An alanine, little more than a methyl group on a helix, lay between a glutamate and a lysine at the binding site of this target, a tetratricopeptide repeat protein from Victivallis vadensis. The binder was a nanobody, numbered here sequentially along its chain rather than by an antibody scheme. All structures and binding effects below were computed, and would need experiments to confirm them.

Target sequence: MKKLWMILGIACLCTGLFAETQEEKLARLEKKIDQLEKAVQPLLAQQKKQEITQEQQKEARKRMGKDSGNYSREQLREIEQMYQAWRKVPETERIASLKALAAKYPKSNRAGCAWLYAARWEKPGKTQIEDLKRAIDEFGDCRYGDGVQVGAYARFALGKLLEKDGKKEEAQKYFNELKTSFPNAIDHSGNLLIERL

Starting nanobody: QVQLQESGGGLVQAGGSLRLSCAVSGITVSSAVSYWYRQAPGKQRELVAIILISGKTFYADSAKGRFTISRDNTKNTVYLQMDNLKPEDTAVYYCNARRESESYWGQGTQVTVSS

That alanine, Ala96, met Val33 and Tyr35 of the nanobody's first binding loop, CDR1. CDR2 lay against target Glu93, Lys99 and Ala100, CDR3 reached Ile95 and Lys123, and the framework added contacts on either side. Each mutant was built on the best design so far, called the working design, and compared with it.

## Mutant 1: position 101

With glycine in place of Ser101 in CDR3, predicted affinity was higher. Both residues only grazed target Lys123, and binder Val33 lost its contact with Ala96, so the contacts did not explain the gain. Glycine's backbone freedom may have suited the loop. The swap was kept.

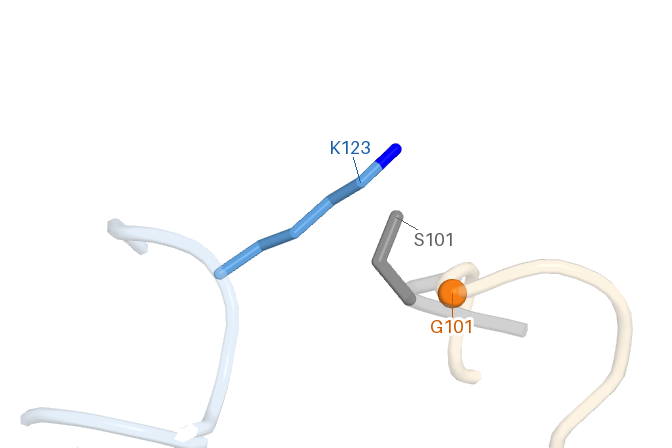
Glycine in place of Ser101 near target Lys123, with the old side chain gray, the new residue orange and the target blue. The close-ups each come from a single predicted structure, whose polar contacts are dashed; some don't hold up in repeat predictions, and the text doesn't count them.

## Mutant 2: position 50

Asparagine in place of Ile50 in CDR2 was predicted to impair binding severely. Isoleucine had rested against target Ala96, Lys99 and Ala100, and the mutant could not be placed reliably on the target. A polar amide was probably a poor partner for alanine methyl groups and the hydrocarbon stem of a lysine. Ile50 stayed.

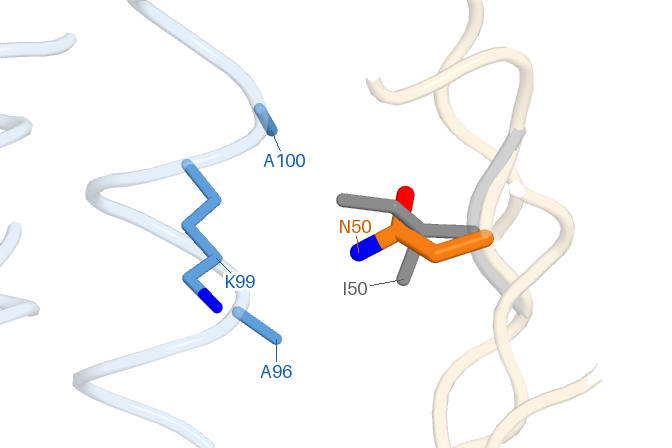
Asparagine in place of Ile50, laid onto the earlier pose beside target Ala96, Lys99 and Ala100.

## Mutant 3: positions 54, 59 and 101

This mutant had threonine in place of Ser54 and lysine in place of Tyr59 in CDR2, plus alanine in place of Gly101. The predicted effect was strongly negative. The old residues had only skimmed the target: Ser54 at Glu93, Tyr59 at Ala103 and Lys104, and Gly101 at Lys123. No dependable complex emerged, and such light contacts did not reveal why.

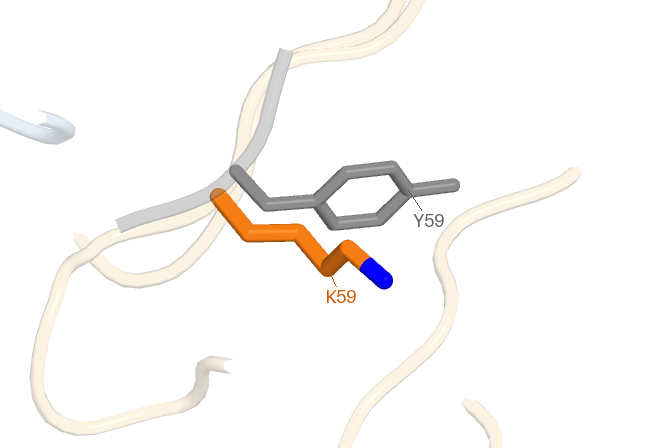
Lysine in place of Tyr59, with no target residue close enough to be drawn.

## Mutant 4: position 52

Methionine in place of Leu52 in CDR2 was expected to help. Leucine had leaned on target Glu93 alone, whereas methionine also reached Ala96 and Ser97, and binder Val33 regained Ala96. The longer, unbranched side chain probably followed the helix surface more closely. Met52 joined the working design.

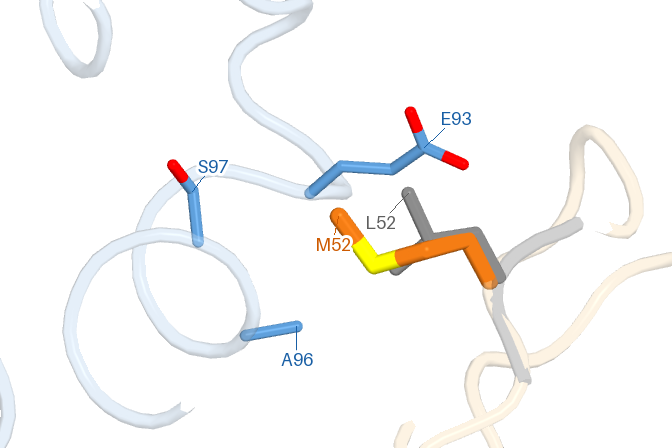
Methionine in place of Leu52, with target Glu93, Ala96 and Ser97.

## Mutant 5: positions 53, 59 and 98

Lysine in place of Ile53 and aspartate in place of Tyr59 in CDR2 came with tyrosine in place of Arg98 in CDR3. Predicted binding was improved. Lys53 preserved the packing and backbone hydrogen bond with target Glu93 and added a hydrogen bond to Thr92, something an isoleucine side chain cannot do. Asp59 only brushed target Lys104.

Tyr98 stayed against target Ile95 but gave up arginine's salt bridge to Glu122, and binder Ser54 lost a backbone hydrogen bond to Glu93. All three swaps were carried forward, though none could be credited individually.

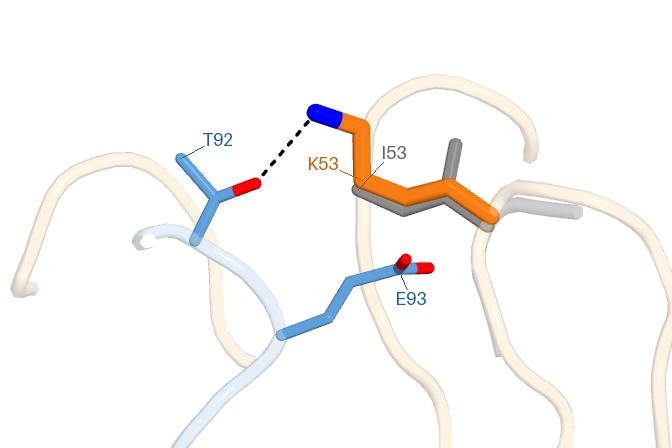
Lysine in place of Ile53, with target Thr92 and Glu93.

## Mutant 6: position 35

Predicted affinity was lower with methionine in place of Tyr35 in CDR1. The tyrosine had sat against target Ala96, while methionine found no lasting contact. Leaving that alanine less covered was a plausible cost, and the swap was dropped.

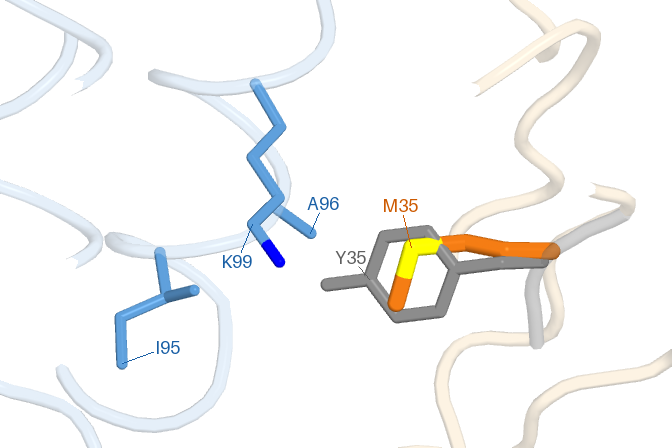
Methionine in place of Tyr35, near target Ile95, Ala96 and Lys99.

## Mutant 7: positions 52, 53 and 102

Leucine in place of Met52, alanine in place of Lys53 and, in CDR3, lysine in place of Glu102 were together expected to hurt badly. The mutant had no trustworthy bound arrangement. Leucine had earlier covered less of the helix, alanine could not supply the side-chain hydrogen bond to target Thr92, and Lys102 replaced a salt-bridge partner of target Lys123 with a like charge. Any of these could have contributed.

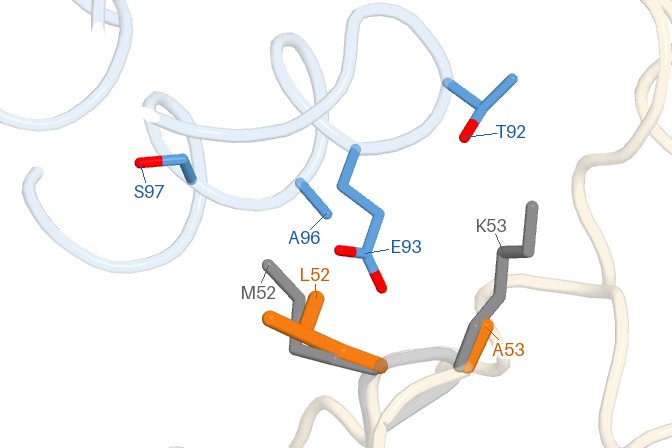
Leucine in place of Met52 and alanine in place of Lys53, laid onto the earlier pose with target Thr92, Glu93, Ala96 and Ser97.

## Mutant 8: positions 35 and 98

Isoleucine in place of Tyr35, paired with leucine in place of Tyr98, was predicted to improve binding. Like methionine before it, Ile35 made no stable contact with the target. Leu98, however, touched Ala96 as well as Ile95, perhaps making up for the cover that Tyr35 had provided.

Binder Ser54 recovered its backbone hydrogen bond to Glu93, and Gly101 formed a backbone-to-backbone hydrogen bond with target Lys123. Both swaps entered the working design.

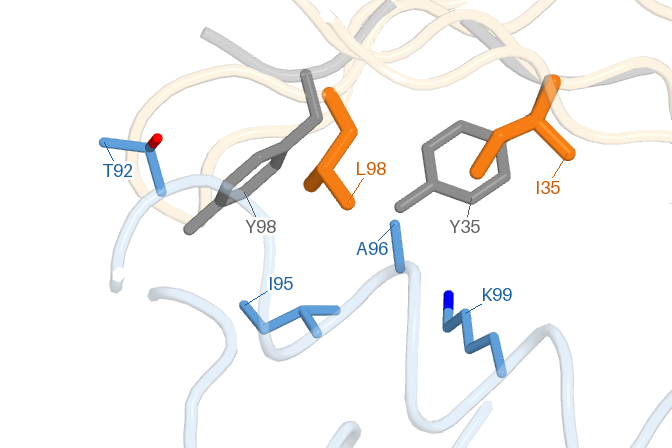
Leucine in place of Tyr98 and isoleucine in place of Tyr35, with target Thr92, Ile95, Ala96 and Lys99.

## Mutant 9: position 33

Proline in place of Val33 in CDR1 left predicted binding essentially unchanged. Proline, similarly compact and nonpolar, held on to target Ala96 and also met Glu93. Binder Ile50 gained contact with Ala96, while Glu102 stopped packing against Lys123. The gains and the loss may have cancelled, and valine was retained.

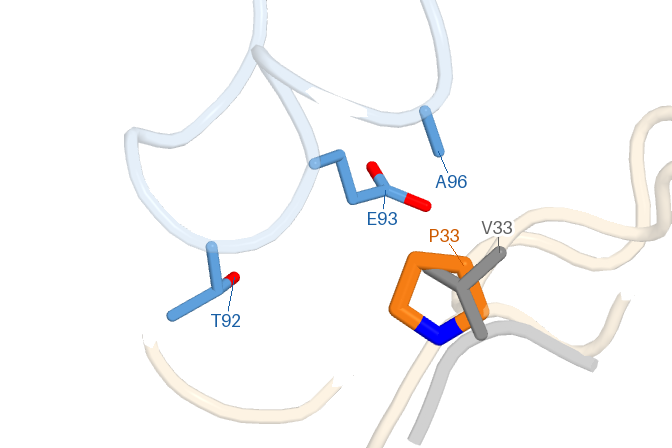
Proline in place of Val33, with target Thr92, Glu93 and Ala96.

## Mutant 10: positions 52, 101 and 103

With arginine in place of Met52, tyrosine in place of Gly101 and threonine in place of Ser103, predicted affinity was far lower. Met52 had lain along the target helix, while in CDR3 Gly101 had bonded to target Lys123 and Ser103 had touched Thr127. The mutant's position on the target was too uncertain to read new contacts. Added charge beside Ala96 and added bulk in CDR3 were both possible causes.

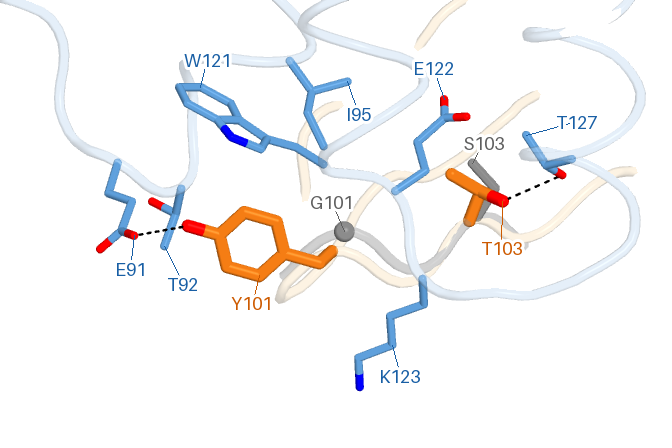
Tyrosine in place of Gly101 and threonine in place of Ser103, with target residues including Trp121, Lys123 and Thr127.

## Mutant 11: position 33

Tyrosine in place of Val33 greatly reduced predicted binding. The ring kept contact with target Ala96 and added packing and a hydrogen bond with Glu93, and framework Arg45 gained a salt bridge to target Glu130. But binder Met52 lost Glu93, and Lys53 lost its hydrogen bonds to Thr92 and Glu93. Unlike compact proline, tyrosine apparently won its contacts by crowding out CDR2.

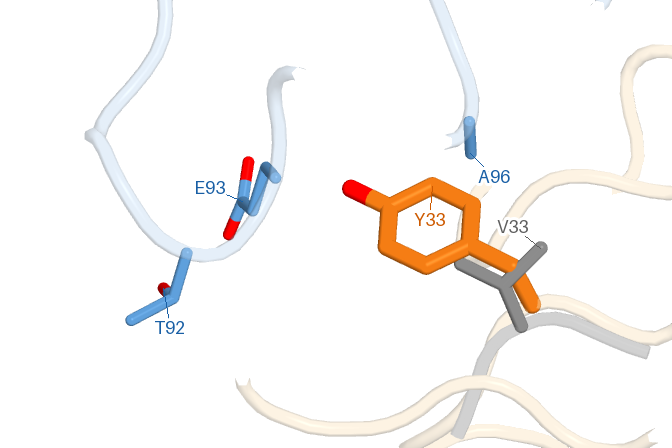
Tyrosine in place of Val33, with target Thr92, Glu93 and Ala96.

## Mutant 12: position 58

The predicted effect of isoleucine in place of Phe58 in CDR2 was about neutral. Phenylalanine had spanned target Met82 and Ala100, whereas isoleucine reached only Ala100, and binder Ser54 lost its backbone bond to Glu93. A nonpolar contact with Ala100 seemed to be enough here. The working design kept Phe58.

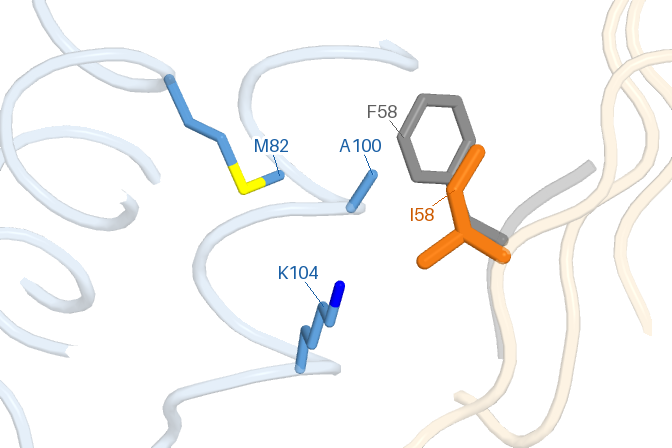
Isoleucine in place of Phe58, with target Met82, Ala100 and Lys104.

## Mutant 13: positions 54 and 102

Threonine in place of Ser54 and aspartate in place of Glu102 were predicted to impair binding sharply. Asp102 stayed against target Lys123 and formed a salt bridge with it. In the framework, Gln44 gained packing on target Asp137 and Arg45 paired with Glu130.

Against that, Thr54 lost the backbone bond to Glu93, binder Leu98 left Ala96, and Gly101 lost its bond to Lys123. Close fit of the loops may have mattered more than exposed charge pairs, though the two swaps could not be separated.

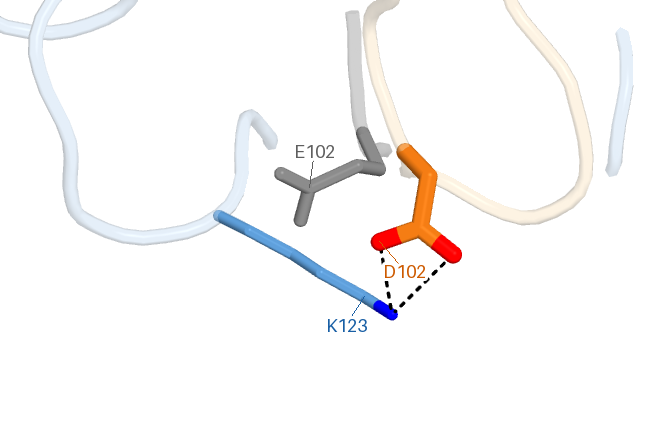
Aspartate in place of Glu102, with target Lys123.

## Mutant 14: position 98

Tyrosine in place of Leu98 made predicted affinity much lower. It touched target Ile95 but not Ala96, and backbone hydrogen bonds vanished from binder Lys53 and Ser54 to Glu93, and from Gly101 to Lys123. Because this reversed just one swap of mutant 8, it showed that leucine mattered, at least alongside Ile35. The larger ring may have kept CDR2 and CDR3 from seating closely.

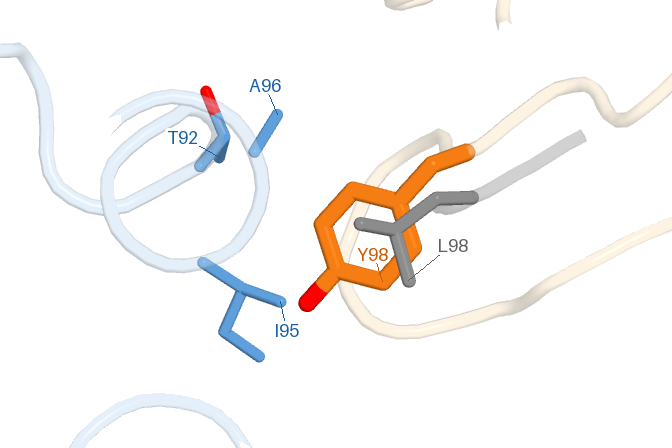
Tyrosine in place of Leu98, with target Thr92, Ile95 and Ala96.

## Mutant 15: positions 52, 58 and 101

Arginine in place of Met52, valine in place of Phe58 and tryptophan in place of Gly101 had a large negative predicted effect. The old residues had supplied packing on target Glu93, Ala96, Ser97, Met82 and Ala100, and the backbone bond to Lys123. No convincing complex was found for the mutant. It shared Arg52 and an aromatic residue at 101 with mutant 10, but neither feature was tested alone.

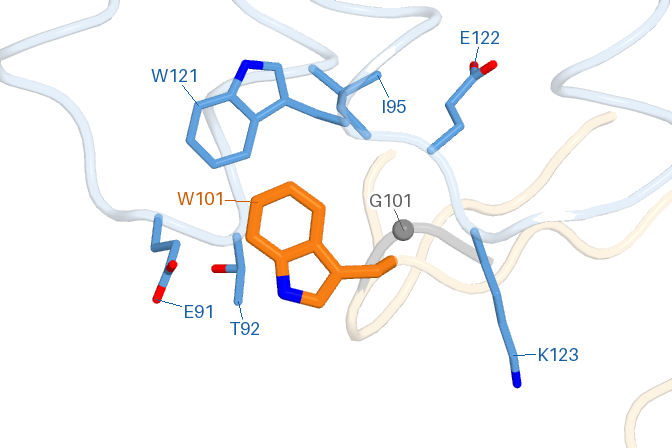
Tryptophan in place of Gly101, with target residues including Ile95, Trp121 and Lys123.

## Mutant 16: position 98

Phenylalanine in place of Leu98 was expected to hurt a great deal. Like tyrosine, it retained target Ile95 and missed Ala96. Framework Tyr37 and Leu47 both lost hold of target Lys99, and Ser54 lost its bond to Glu93, although Arg45 gained the Glu130 salt bridge. Since phenylalanine has no hydroxyl, the ring's size or shape was the likelier problem in both mutants.

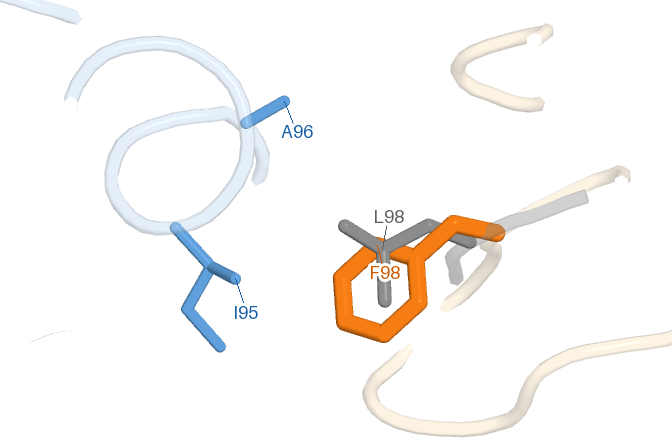
Phenylalanine in place of Leu98, with target Ile95 and Ala96.

## Mutant 17: positions 33, 52 and 101

This mutant combined leucine in place of Val33 with phenylalanine in place of both Met52 and Gly101. Predicted binding was reduced. Leu33 met target Glu93 instead of Ala96, and Phe52 kept Glu93 and Ala96 but missed Ser97. Phe101 preserved the backbone bond to target Lys123 and settled against Glu91, Thr92, Ile95 and Trp121, so a ring could fit there.

Elsewhere, binder Tyr37 lost its hydrogen bond to Lys99, Ile50 traded Lys99 for Ala96, and Gln44 exchanged its hydrogen bond to Asp137 for packing on Arg134. The new packing apparently did not repay these losses.

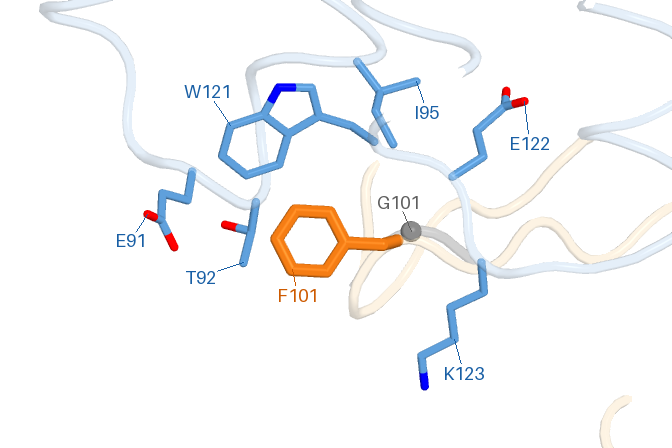
Phenylalanine in place of Gly101, with target Glu91, Thr92, Ile95, Trp121, Glu122 and Lys123.

## Mutant 18: positions 53 and 54

Predicted affinity was far lower with phenylalanine in place of Lys53 and threonine in place of Ser54. Phe53 lay against target Glu93 and Ala96 but lacked lysine's hydrogen bonds to Thr92 and Glu93. Thr54 lost the backbone bond to Glu93 and made no persistent contact. Nonpolar packing seemed a poor substitute for hydrogen bonding at this polar end of the helix.

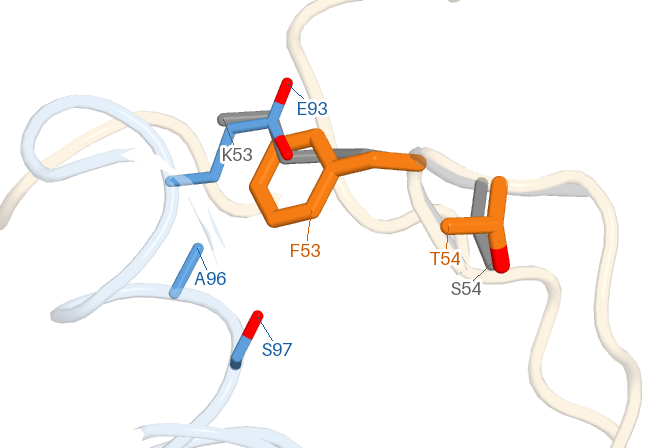
Phenylalanine in place of Lys53 and threonine in place of Ser54, with the old binder laid onto the new pose beside target Glu93, Ala96 and Ser97.

## The resulting design and the target's preferences

The best design was mutant 8, with a confidently modelled interface and predicted binding far better than at the start. Its new residues were Ile35, Met52, Lys53, Asp59, Leu98 and Gly101.

Final nanobody: QVQLQESGGGLVQAGGSLRLSCAVSGITVSSAVSIWYRQAPGKQRELVAIIMKSGKTFDADSAKGRFTISRDNTKNTVYLQMDNLKPEDTAVYYCNALREGESYWGQGTQVTVSS

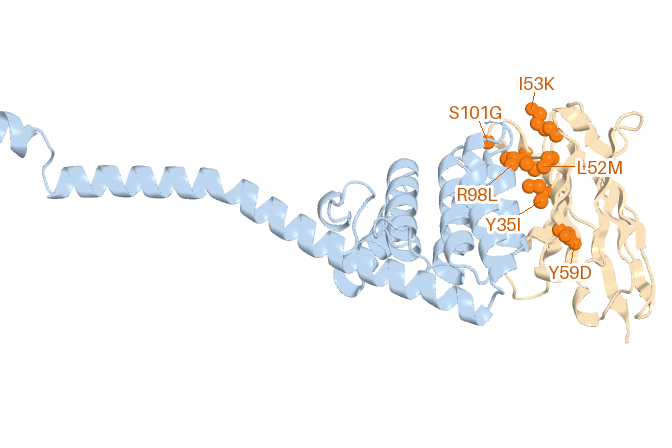
The whole final complex, with the target pale blue, the binder pale orange and side chains that differ from the start as orange spheres.

The predictions favored moderately sized nonpolar side chains over target Ile95, Ala96 and Ala100. On the binder, that meant isoleucine at 50, flexible methionine at 52, leucine at 98 and compact valine or proline at 33, while 58 accepted phenylalanine or isoleucine.

Around that patch they favored hydrogen bonds: binder Lys53 and Ser54 at target Thr92 and Glu93, and the backbone of Gly101 at Lys123. The framework contributed too, with Tyr37 bonding to target Lys99, Gln44 to Asp137, Asp61 to Ala103 and Trp105 to Thr127, though these positions were never varied. Binder Ile35 and Asp59 arrived alongside other swaps, and their own value remained unknown.

The clearest things to avoid in the binder were a polar amide at 50 and aromatic rings at 33 or 98. Thr54, Arg52 and replacements of Gly101 appeared only in combinations with lower predicted affinity, which made them suspect without proving them harmful. More broadly, the predictions favored keeping the nonpolar patch covered and its bordering hydrogen bonds intact over adding bulk or salt bridges at their expense.